Scientist: The target is a bacterial DUF3037 domain-containing protein.

Target sequence: MHADKLYEYAVIRLVPKPEREEFFNIGVVMFSKKEKFIRVETKICPKKFALFCPELELKEIERSLDYFKKIANGDNFASPLSHLEIPERFRWLTAVRSAIIQTSRPHPGKSADLNKTFERLFAEAVL

Starting binder: NRIRREIESNIRFLSRMLDKVEEALRQLEEEGRSGEISSERYEEERRVLEFDKRLIEEMIERLERRLQ

Backbone model:
């Protein structure tokens, strides 16, 4: 009496100095084409940020993340990127982005409850 | 190799996104000249589109350097 829903997700990473190959996880983006679902959440631990990113400004990073969340949610109406279909918005979000904010490769999965699965993945990767 | 093809595919995707942003900029310029939108609205939308354009161009440039 349940139907598994196909999804893909990627982990969002803060990469202070790409040449050092160091990063820490700050979020998850997940989409399901069939379910017309996309969800993105971020959380930056202030202590990790201070240690990893002494030369970066947290407010600038938060602004950049807010922009990306708006694109994911289709909420930046002046941007044609917000009008893309959900699979293309996910692809744009997971393309190689800035040197500082990147994602993992997408990972496929199946879930009976996409939001519950999202929360589990977020807790495991970010929290 | 596979990594190179992936980079090239991403550049093609980003180039299509850049085309969409540049088309939106052209449309916005026309609306501004015709007076269809207020100056305040024009400047706000232009800021968004110029930011999109710069971001995509930087992403493409980084990927192209990886092919060097």
């Amino acid at each position: 009496m349940h139907a598994d829903k196909l999804y893909e997700y990627a982990v969002i990473r803060l990469v202070p100095k790409p040449e050092r190959e160091e990063f820490f996880n700050i979020g998850v983006v997940m989409f399901s084409k069939k379910e017309k679902f996309i969800r993105v959440e971020t959380k930056i631990c202030p202590k990790k940020f201070a240690l990893f990113c002494p030369e970066l400004e947290l407010k600038e990073i938060e602004r950049s993340l807010d922009y990306f969340k708006k694109i994911a949610n289709g909420d930046n109406f002046a941007s044609p990127l917000s009008h893309l279909e959900i699979p293309e918005r996910f692809r744009w979000l997971t393309a190689v982005r800035s040197a500082i904010i990147q994602t993992s490769r997408p990972h496929p999965g199946k879930s009976a409850d996409l939001n519950k699965t999202f929360e589990r993945l977020f807790a495991e990767a970010v929290l | 190799n596979r990594i190179r093809r992936e980079i090239e595919s991403n550049i093609r995707f980003l180039s299509r996104m850049l085309d969409k942003v540049e088309e939106a900029l052209r449309q916005l310029e026309e609306e501004g000249r015709s007076g269809e939108i207020s100056s305040e609205r024009y400047e706000e939308e232009r800021r968004v589109l110029e930011f999109d354009k710069r971001l995509i161009e930087e992403m493409i440039e980084r990927l192209e350097r990886r092919l060097q």

Every structure and binding outcome here comes from computation, not measurement.

The binder's Val21 rests against target Pro80. Does Val21 to Trp at least match the starting template?

Colleague: No, its predicted binding falls far short. No reliable bound arrangement emerges, perhaps because the indole is too bulky here.

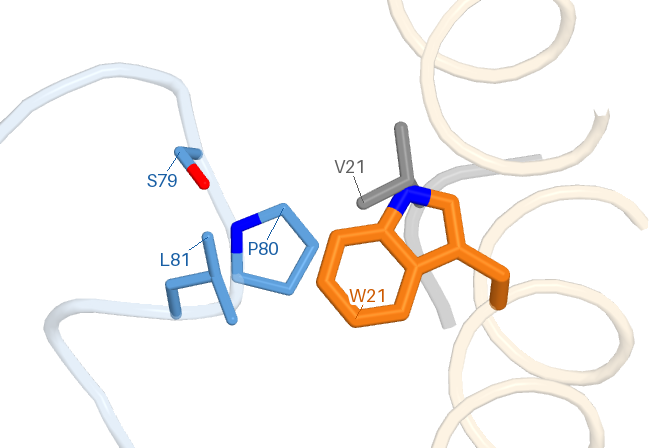
Val21 to Trp near target Pro80 and Leu81, with the old side chain gray, the new orange and target residues blue. Only one of the repeated predictions is pictured each time, with dashes for its possible hydrogen bonds; the description keeps to bonds found in a majority of the models.

Scientist: Binder Ser9 hydrogen-bonds to target Arg91, and Met17 touches target Leu81 and Leu84. Is binding better after Ser9 to Tyr, Met17 to Leu and Val21 to Leu?

Colleague: It's predicted to be far worse. The binder's placement is uncertain, so contacts can't explain why.

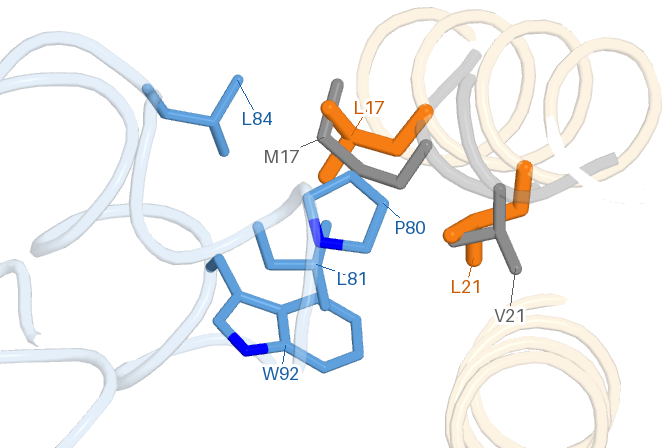
Met17 to Leu and Val21 to Leu near target Pro80, Leu81 and Leu84.

Scientist: Binder Arg16 pairs with target Glu88, Lys20 touches target Leu84, and Val48 meets target Ala78 and Ser79. Do Arg16 to Val, Lys20 to Asn and Val48 to Ile help?

Colleague: No, modelled binding is much worse, with no dependable docking. The three effects can't be separated.

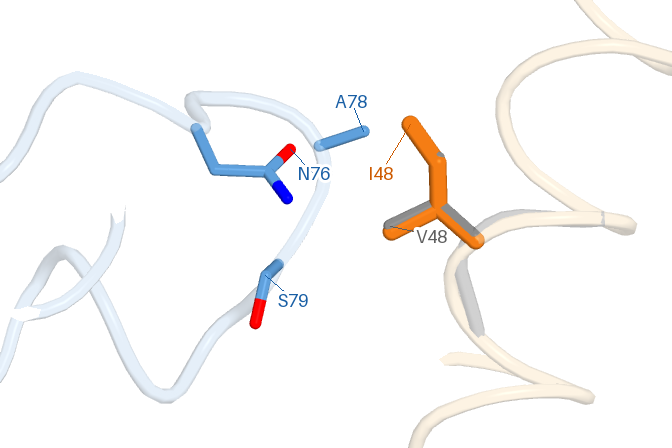
Val48 to Ile, overlaid on the template's pose, near target Ala78 and Ser79.

Scientist: Binder Met59 lies against target Val96 and Arg97. What comes of Met59 to Val?

Colleague: No meaningful predicted shift, so the template stays. Valine keeps only Val96, but binder Phe13 and Leu55 pick up target Glu88 and Val96, respectively, which may compensate.

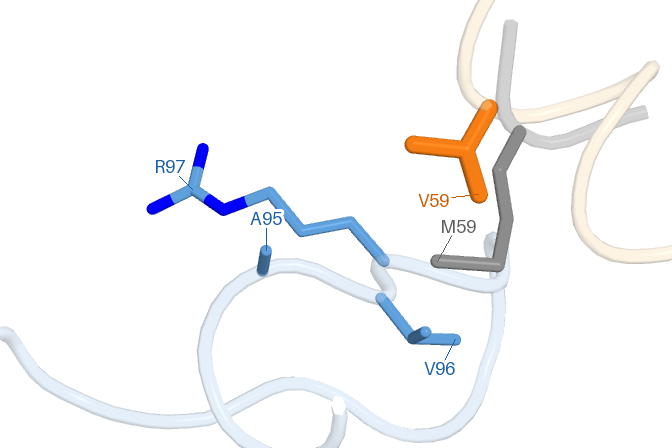
Met59 to Val near target Ala95, Val96 and Arg97.

Scientist: Binder Asp52 hydrogen-bonds to target Tyr67 and Ser79, Leu55 touches target Tyr67, Phe68 and Trp92, and Ile56 grazes target Leu81 and Trp92. Would Asp52 to Phe, Leu55 to Val and Ile56 to Trp be worse or better?

Colleague: Far worse in the prediction, without a credible complex. Two new rings may overcrowd this patch.

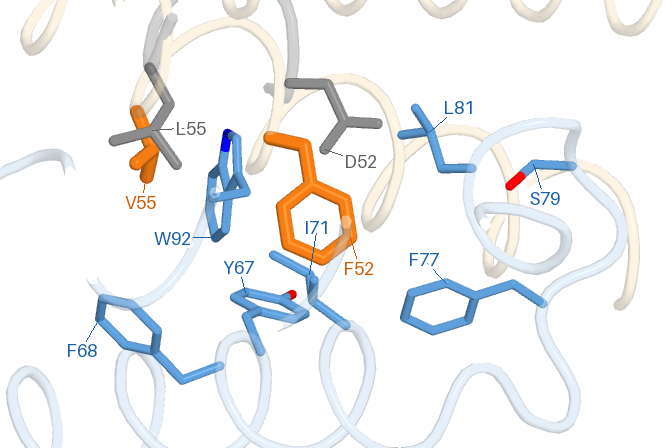
Asp52 to Phe and Leu55 to Val near target Tyr67, Ser79 and Trp92.

Scientist: Does changing only that hydrogen-bonding aspartate, Asp52 to Gln, improve binding?

Colleague: Yes, predicted binding is far better, and this becomes the template. Gln52 keeps the bond to target Ser79 but loses Tyr67, while binder Val21 shifts from target Pro80 to Leu81. A longer, neutral amide plausibly reaches Ser79 without the cost of burying a charge.

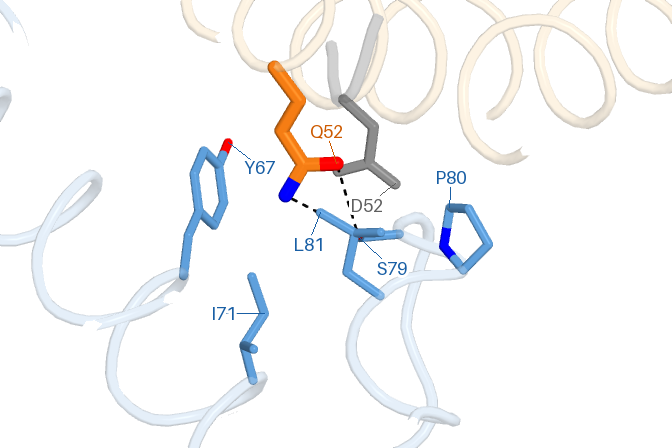
Asp52 to Gln near target Tyr67, Ser79 and Leu81.

Scientist: Binder Asn10 hydrogen-bonds to target Arg91, Phe13 contacts target Glu88, Arg91 and Trp92, and Glu45 touches target Ala78. Does a mutant with Asn10 to Tyr, Phe13 to Tyr and Glu45 to Met clear the new bar?

Colleague: No, it's predicted to fall far short. With no settled pose, the cause is unclear.

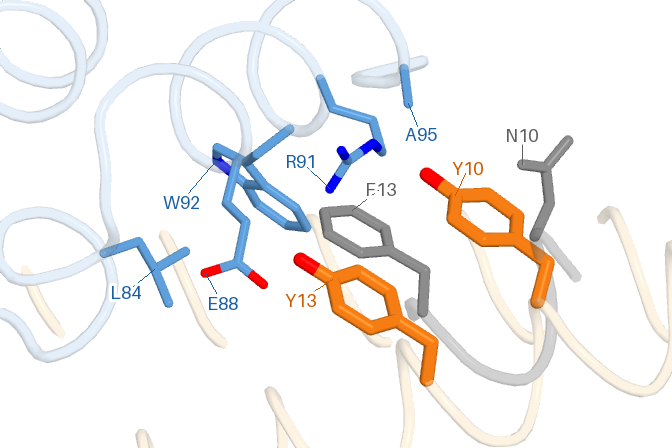
Phe13 to Tyr and Asn10 to Tyr near target Glu88, Arg91 and Trp92.

Scientist: Is binding better after Gln52 to Tyr, replacing target Ser79's hydrogen-bond partner?

Colleague: No, it's computed to be much worse. The ring contacts target Tyr67, Ile71, Ser79, Leu81 and Trp92, but the hydrogen bond disappears. Extra packing apparently can't replace that polar fit.

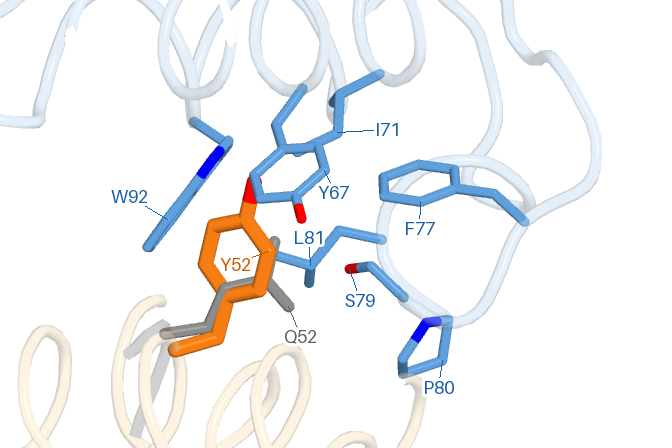
Gln52 to Tyr near target Tyr67, Ile71, Ser79 and Trp92.

Scientist: Binder Arg16 pairs with target Glu88, Val21 touches target Leu81, and Leu49 skims target Ala78 through Pro80. Do Arg16 to Ala, Val21 to Leu and Leu49 to Phe tighten binding?

Colleague: No, expected binding drops sharply, and docking is unreliable. The larger side chains may crowd the target around Pro80.

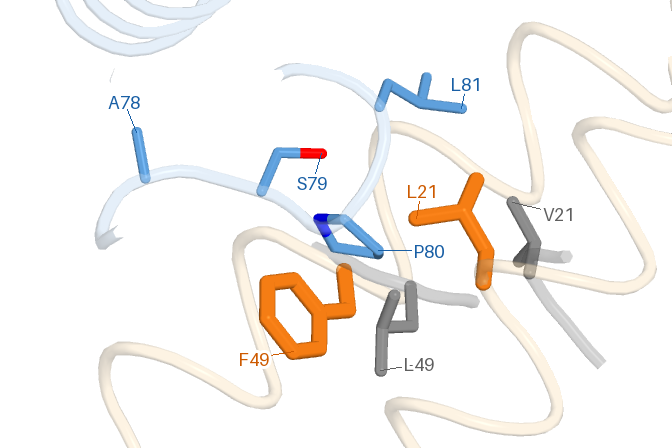
Leu49 to Phe and Val21 to Leu near target Ala78 through Leu81.

Scientist: Binder Ser9 bonds to target Arg91, Val48 meets target Tyr67 and Ala78, and Met59 meets target Ala95 and Val96. What follows from mutating all three to Phe?

Colleague: A large predicted reduction, with no trustworthy pose. Excess bulk is a possible cause.

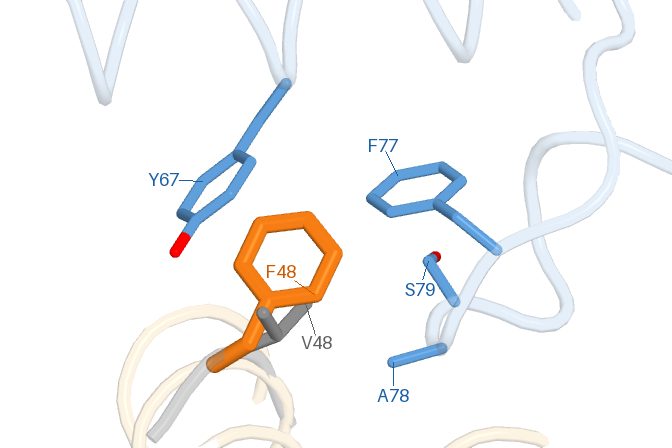
Val48 to Phe, overlaid on the template's pose, near target Tyr67 and Ala78.

Scientist: Binder Leu55 now sits against target Trp92 and Ser98. Would Leu55 to His hurt or help?

Colleague: It hurts predicted binding. Histidine only brushes target Trp92, Arg97 and Ala99, suggesting that its rigid ring fits this space poorly.

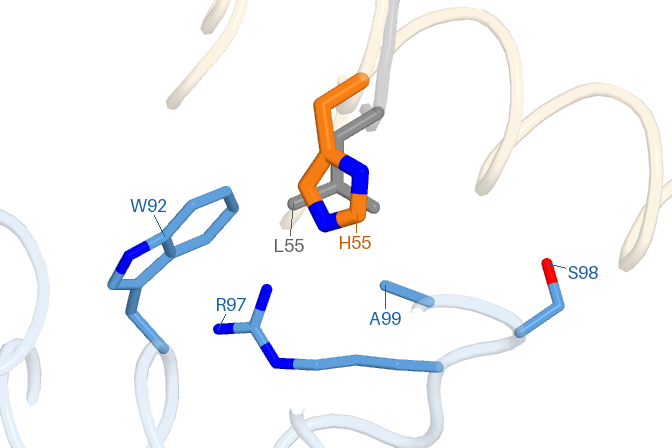
Leu55 to His near target Trp92, Arg97 and Ser98.

Scientist: Binder Leu49 and Arg62 lightly touch the target around Ser79 and Ser98, respectively. Is binding better with Leu49 to Met, Arg62 to Tyr and Leu55 to Trp?

Colleague: No, far worse as modelled. The complex is too uncertain to show why.

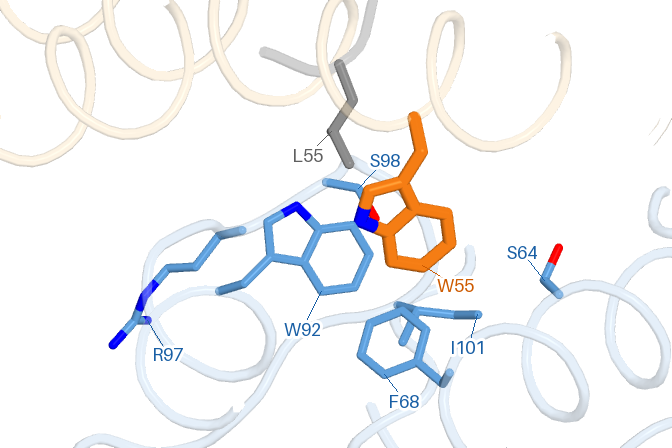
Leu55 to Trp near target Phe68, Trp92 and Arg97.

Scientist: Take Val21 to Tyr, Leu49 to Thr and Leu55 to Phe, at positions facing target Leu81, Pro80 and Trp92. Does that mutant hold level?

Colleague: No, it falls far below the template in predicted binding and finds no convincing placement. Again, aromatic replacements may be too large.

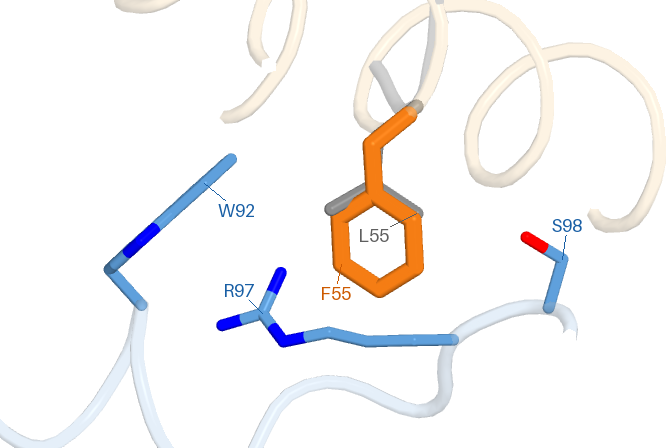
Leu55 to Phe, overlaid on the template's pose, near target Trp92 and Ser98.

Scientist: Binder Phe13 and Met17 share target Trp92, Met17 also covers target Leu81 and Leu84, and Ala24 touches target Pro80. Is binding better after Phe13 to Trp, Met17 to Glu and Ala24 to Glu?

Colleague: It's predicted to be much worse, with no clear docking. Carboxylates facing a hydrophobic patch are a plausible cause, though no mutation is isolated.

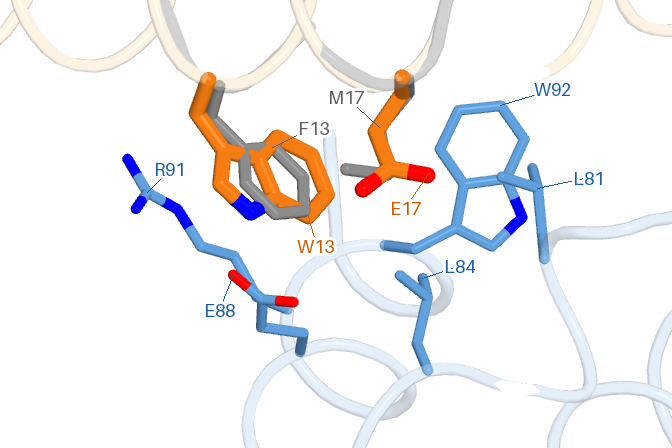
Phe13 to Trp and Met17 to Glu, overlaid on the template's pose, near target Leu81, Leu84 and Trp92.

Scientist: Do Ser9 to Trp, Leu55 to Glu and Met59 to Leu help, replacing partners of target Arg91, Trp92 and Val96?

Colleague: No, computed binding weakens. Trp9 merely grazes Arg91, Glu55 keeps Trp92 and forms a salt bridge with target Arg97, and Leu59 contacts Trp92, Val96 and Arg97. The bridge may not repay stripping water from glutamate, but the contacts don't settle it.

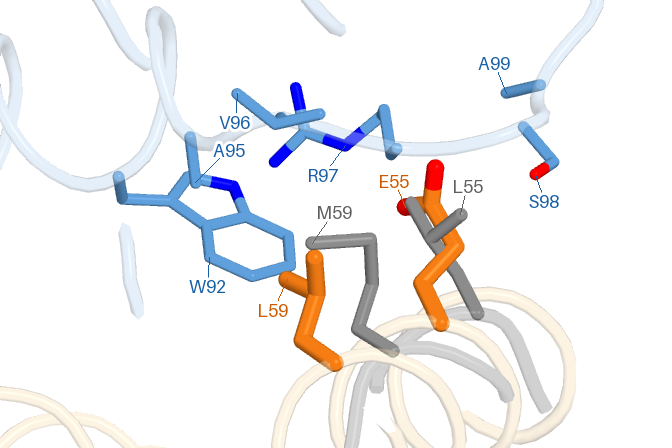
Met59 to Leu and Leu55 to Glu near target Trp92, Val96 and Arg97.

Scientist: Back at target Ser79's hydrogen-bond partner, what's the outcome of Gln52 to Thr?

Colleague: A large reduction in predicted binding. Threonine bonds to target Tyr67 instead and lies against it and Leu81. It is probably too short to reach Ser79.

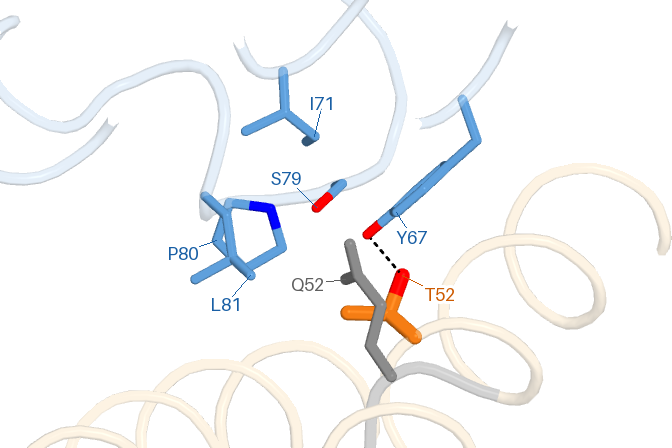
Gln52 to Thr near target Tyr67, Ser79 and Leu81.

Scientist: Binder Arg47 sits near target Arg63, another positive charge. Would Arg47 to Trp be worse or better?

Colleague: Far worse, by the prediction. Tryptophan lies against target Arg63 and Tyr67, while binder Arg16 approaches the like-charged target Arg91. Those contacts don't readily explain so large a loss.

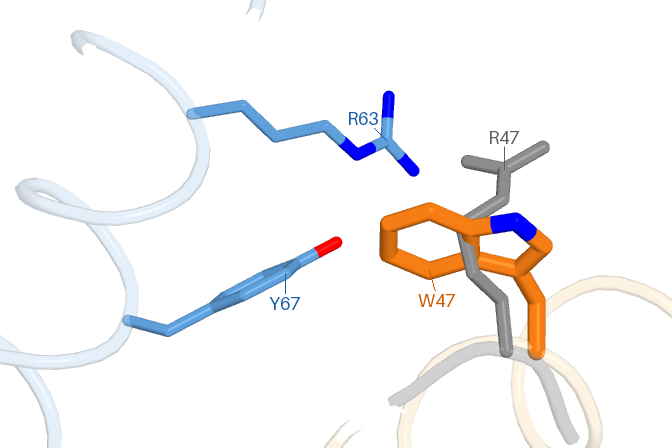
Arg47 to Trp near target Arg63 and Tyr67.

Scientist: Binder Asn10 bonds to target Arg91, Arg16 pairs with target Glu88, and Arg62 skims target Arg97 and Ser98. Is binding better with Asn10 to Tyr, Arg16 to Lys and Arg62 to Tyr?

Colleague: No, it's expected to be far worse, with no dependable pose. Tyr10 may fit poorly beside Arg91, but it isn't tested alone.

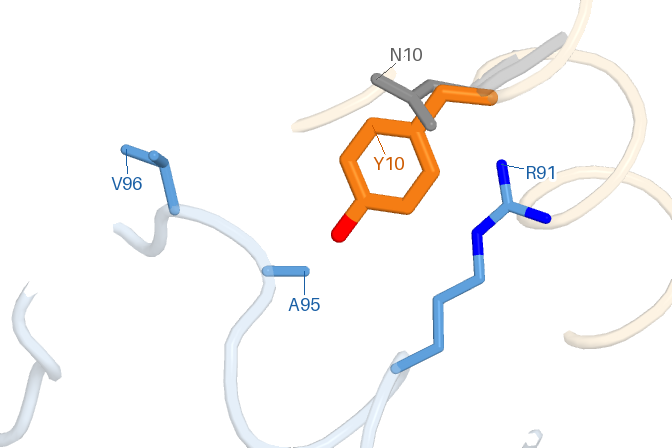
Asn10 to Tyr, overlaid on the template's pose, near target Arg91 and Ala95.

Scientist: Consider Asn10 to Glu, Phe13 to Trp and Leu55 to Gln, replacing residues that contact target Glu88, Arg91, Trp92 and Ser98. Does this mutant at least equal the template?

Colleague: Yes, it surpasses it in predicted binding and becomes the template. Glu10 forms a salt bridge with target Arg91. Trp13 hydrogen-bonds to target Glu88 while lying against Arg91 and Trp92, and Gln55 keeps Trp92 and hydrogen-bonds to target Arg97. Together these may outweigh the lost links from binder Ser9, Leu14 and Arg16 to target Arg91, Trp92 and Glu88, though no single mutation earns the credit.

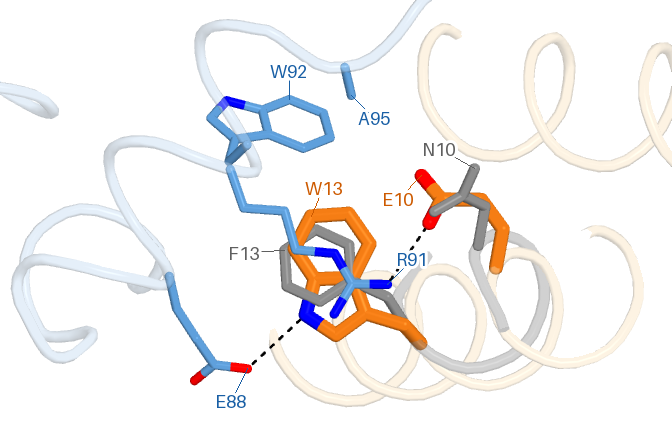
Phe13 to Trp and Asn10 to Glu near target Glu88, Arg91 and Trp92.

Scientist: Which design is best overall?

Colleague: That one, carrying Asn10 to Glu, Phe13 to Trp, Asp52 to Gln and Leu55 to Gln. It is predicted to bind far better than the start, with a confidently modelled interface.

Final binder: NRIRREIESEIRWLSRMLDKVEEALRQLEEEGRSGEISSERYEEERRVLEFQKRQIEEMIERLERRLQ

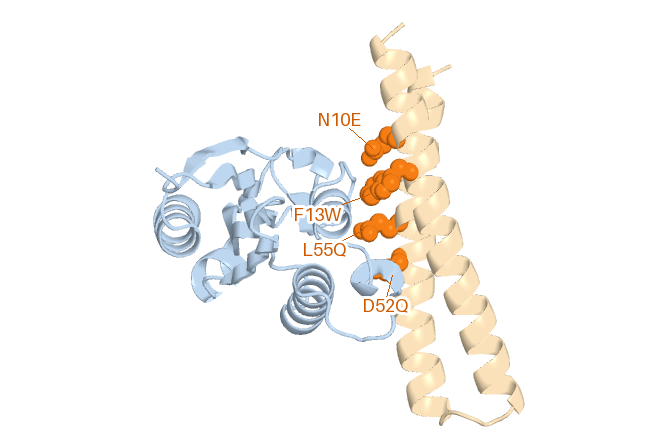
The final complex, with the target pale blue, the binder pale orange and side chains differing from the start as orange spheres.

Scientist: What does this target want from a binder?

Colleague: The predictions most clearly favor glutamine at binder position 52, hydrogen-bonding to target Ser79. As a group, they favor Glu10 opposite target Arg91, plus Trp13 and Gln55, which combine packing against target Trp92 with hydrogen bonds. Nonpolar binder residues 17, 21 and 24 cover target Pro80, Leu81 and Leu84, while Val48 meets target Tyr67 and Ala78, and Ile56 and Met59 adjoin target Trp92.

They disfavor Trp at binder position 21 or 47, Tyr or Thr at 52, and His at 55. Less certainly, they argue against acids facing the hydrophobic patch and against adding several bulky rings at once.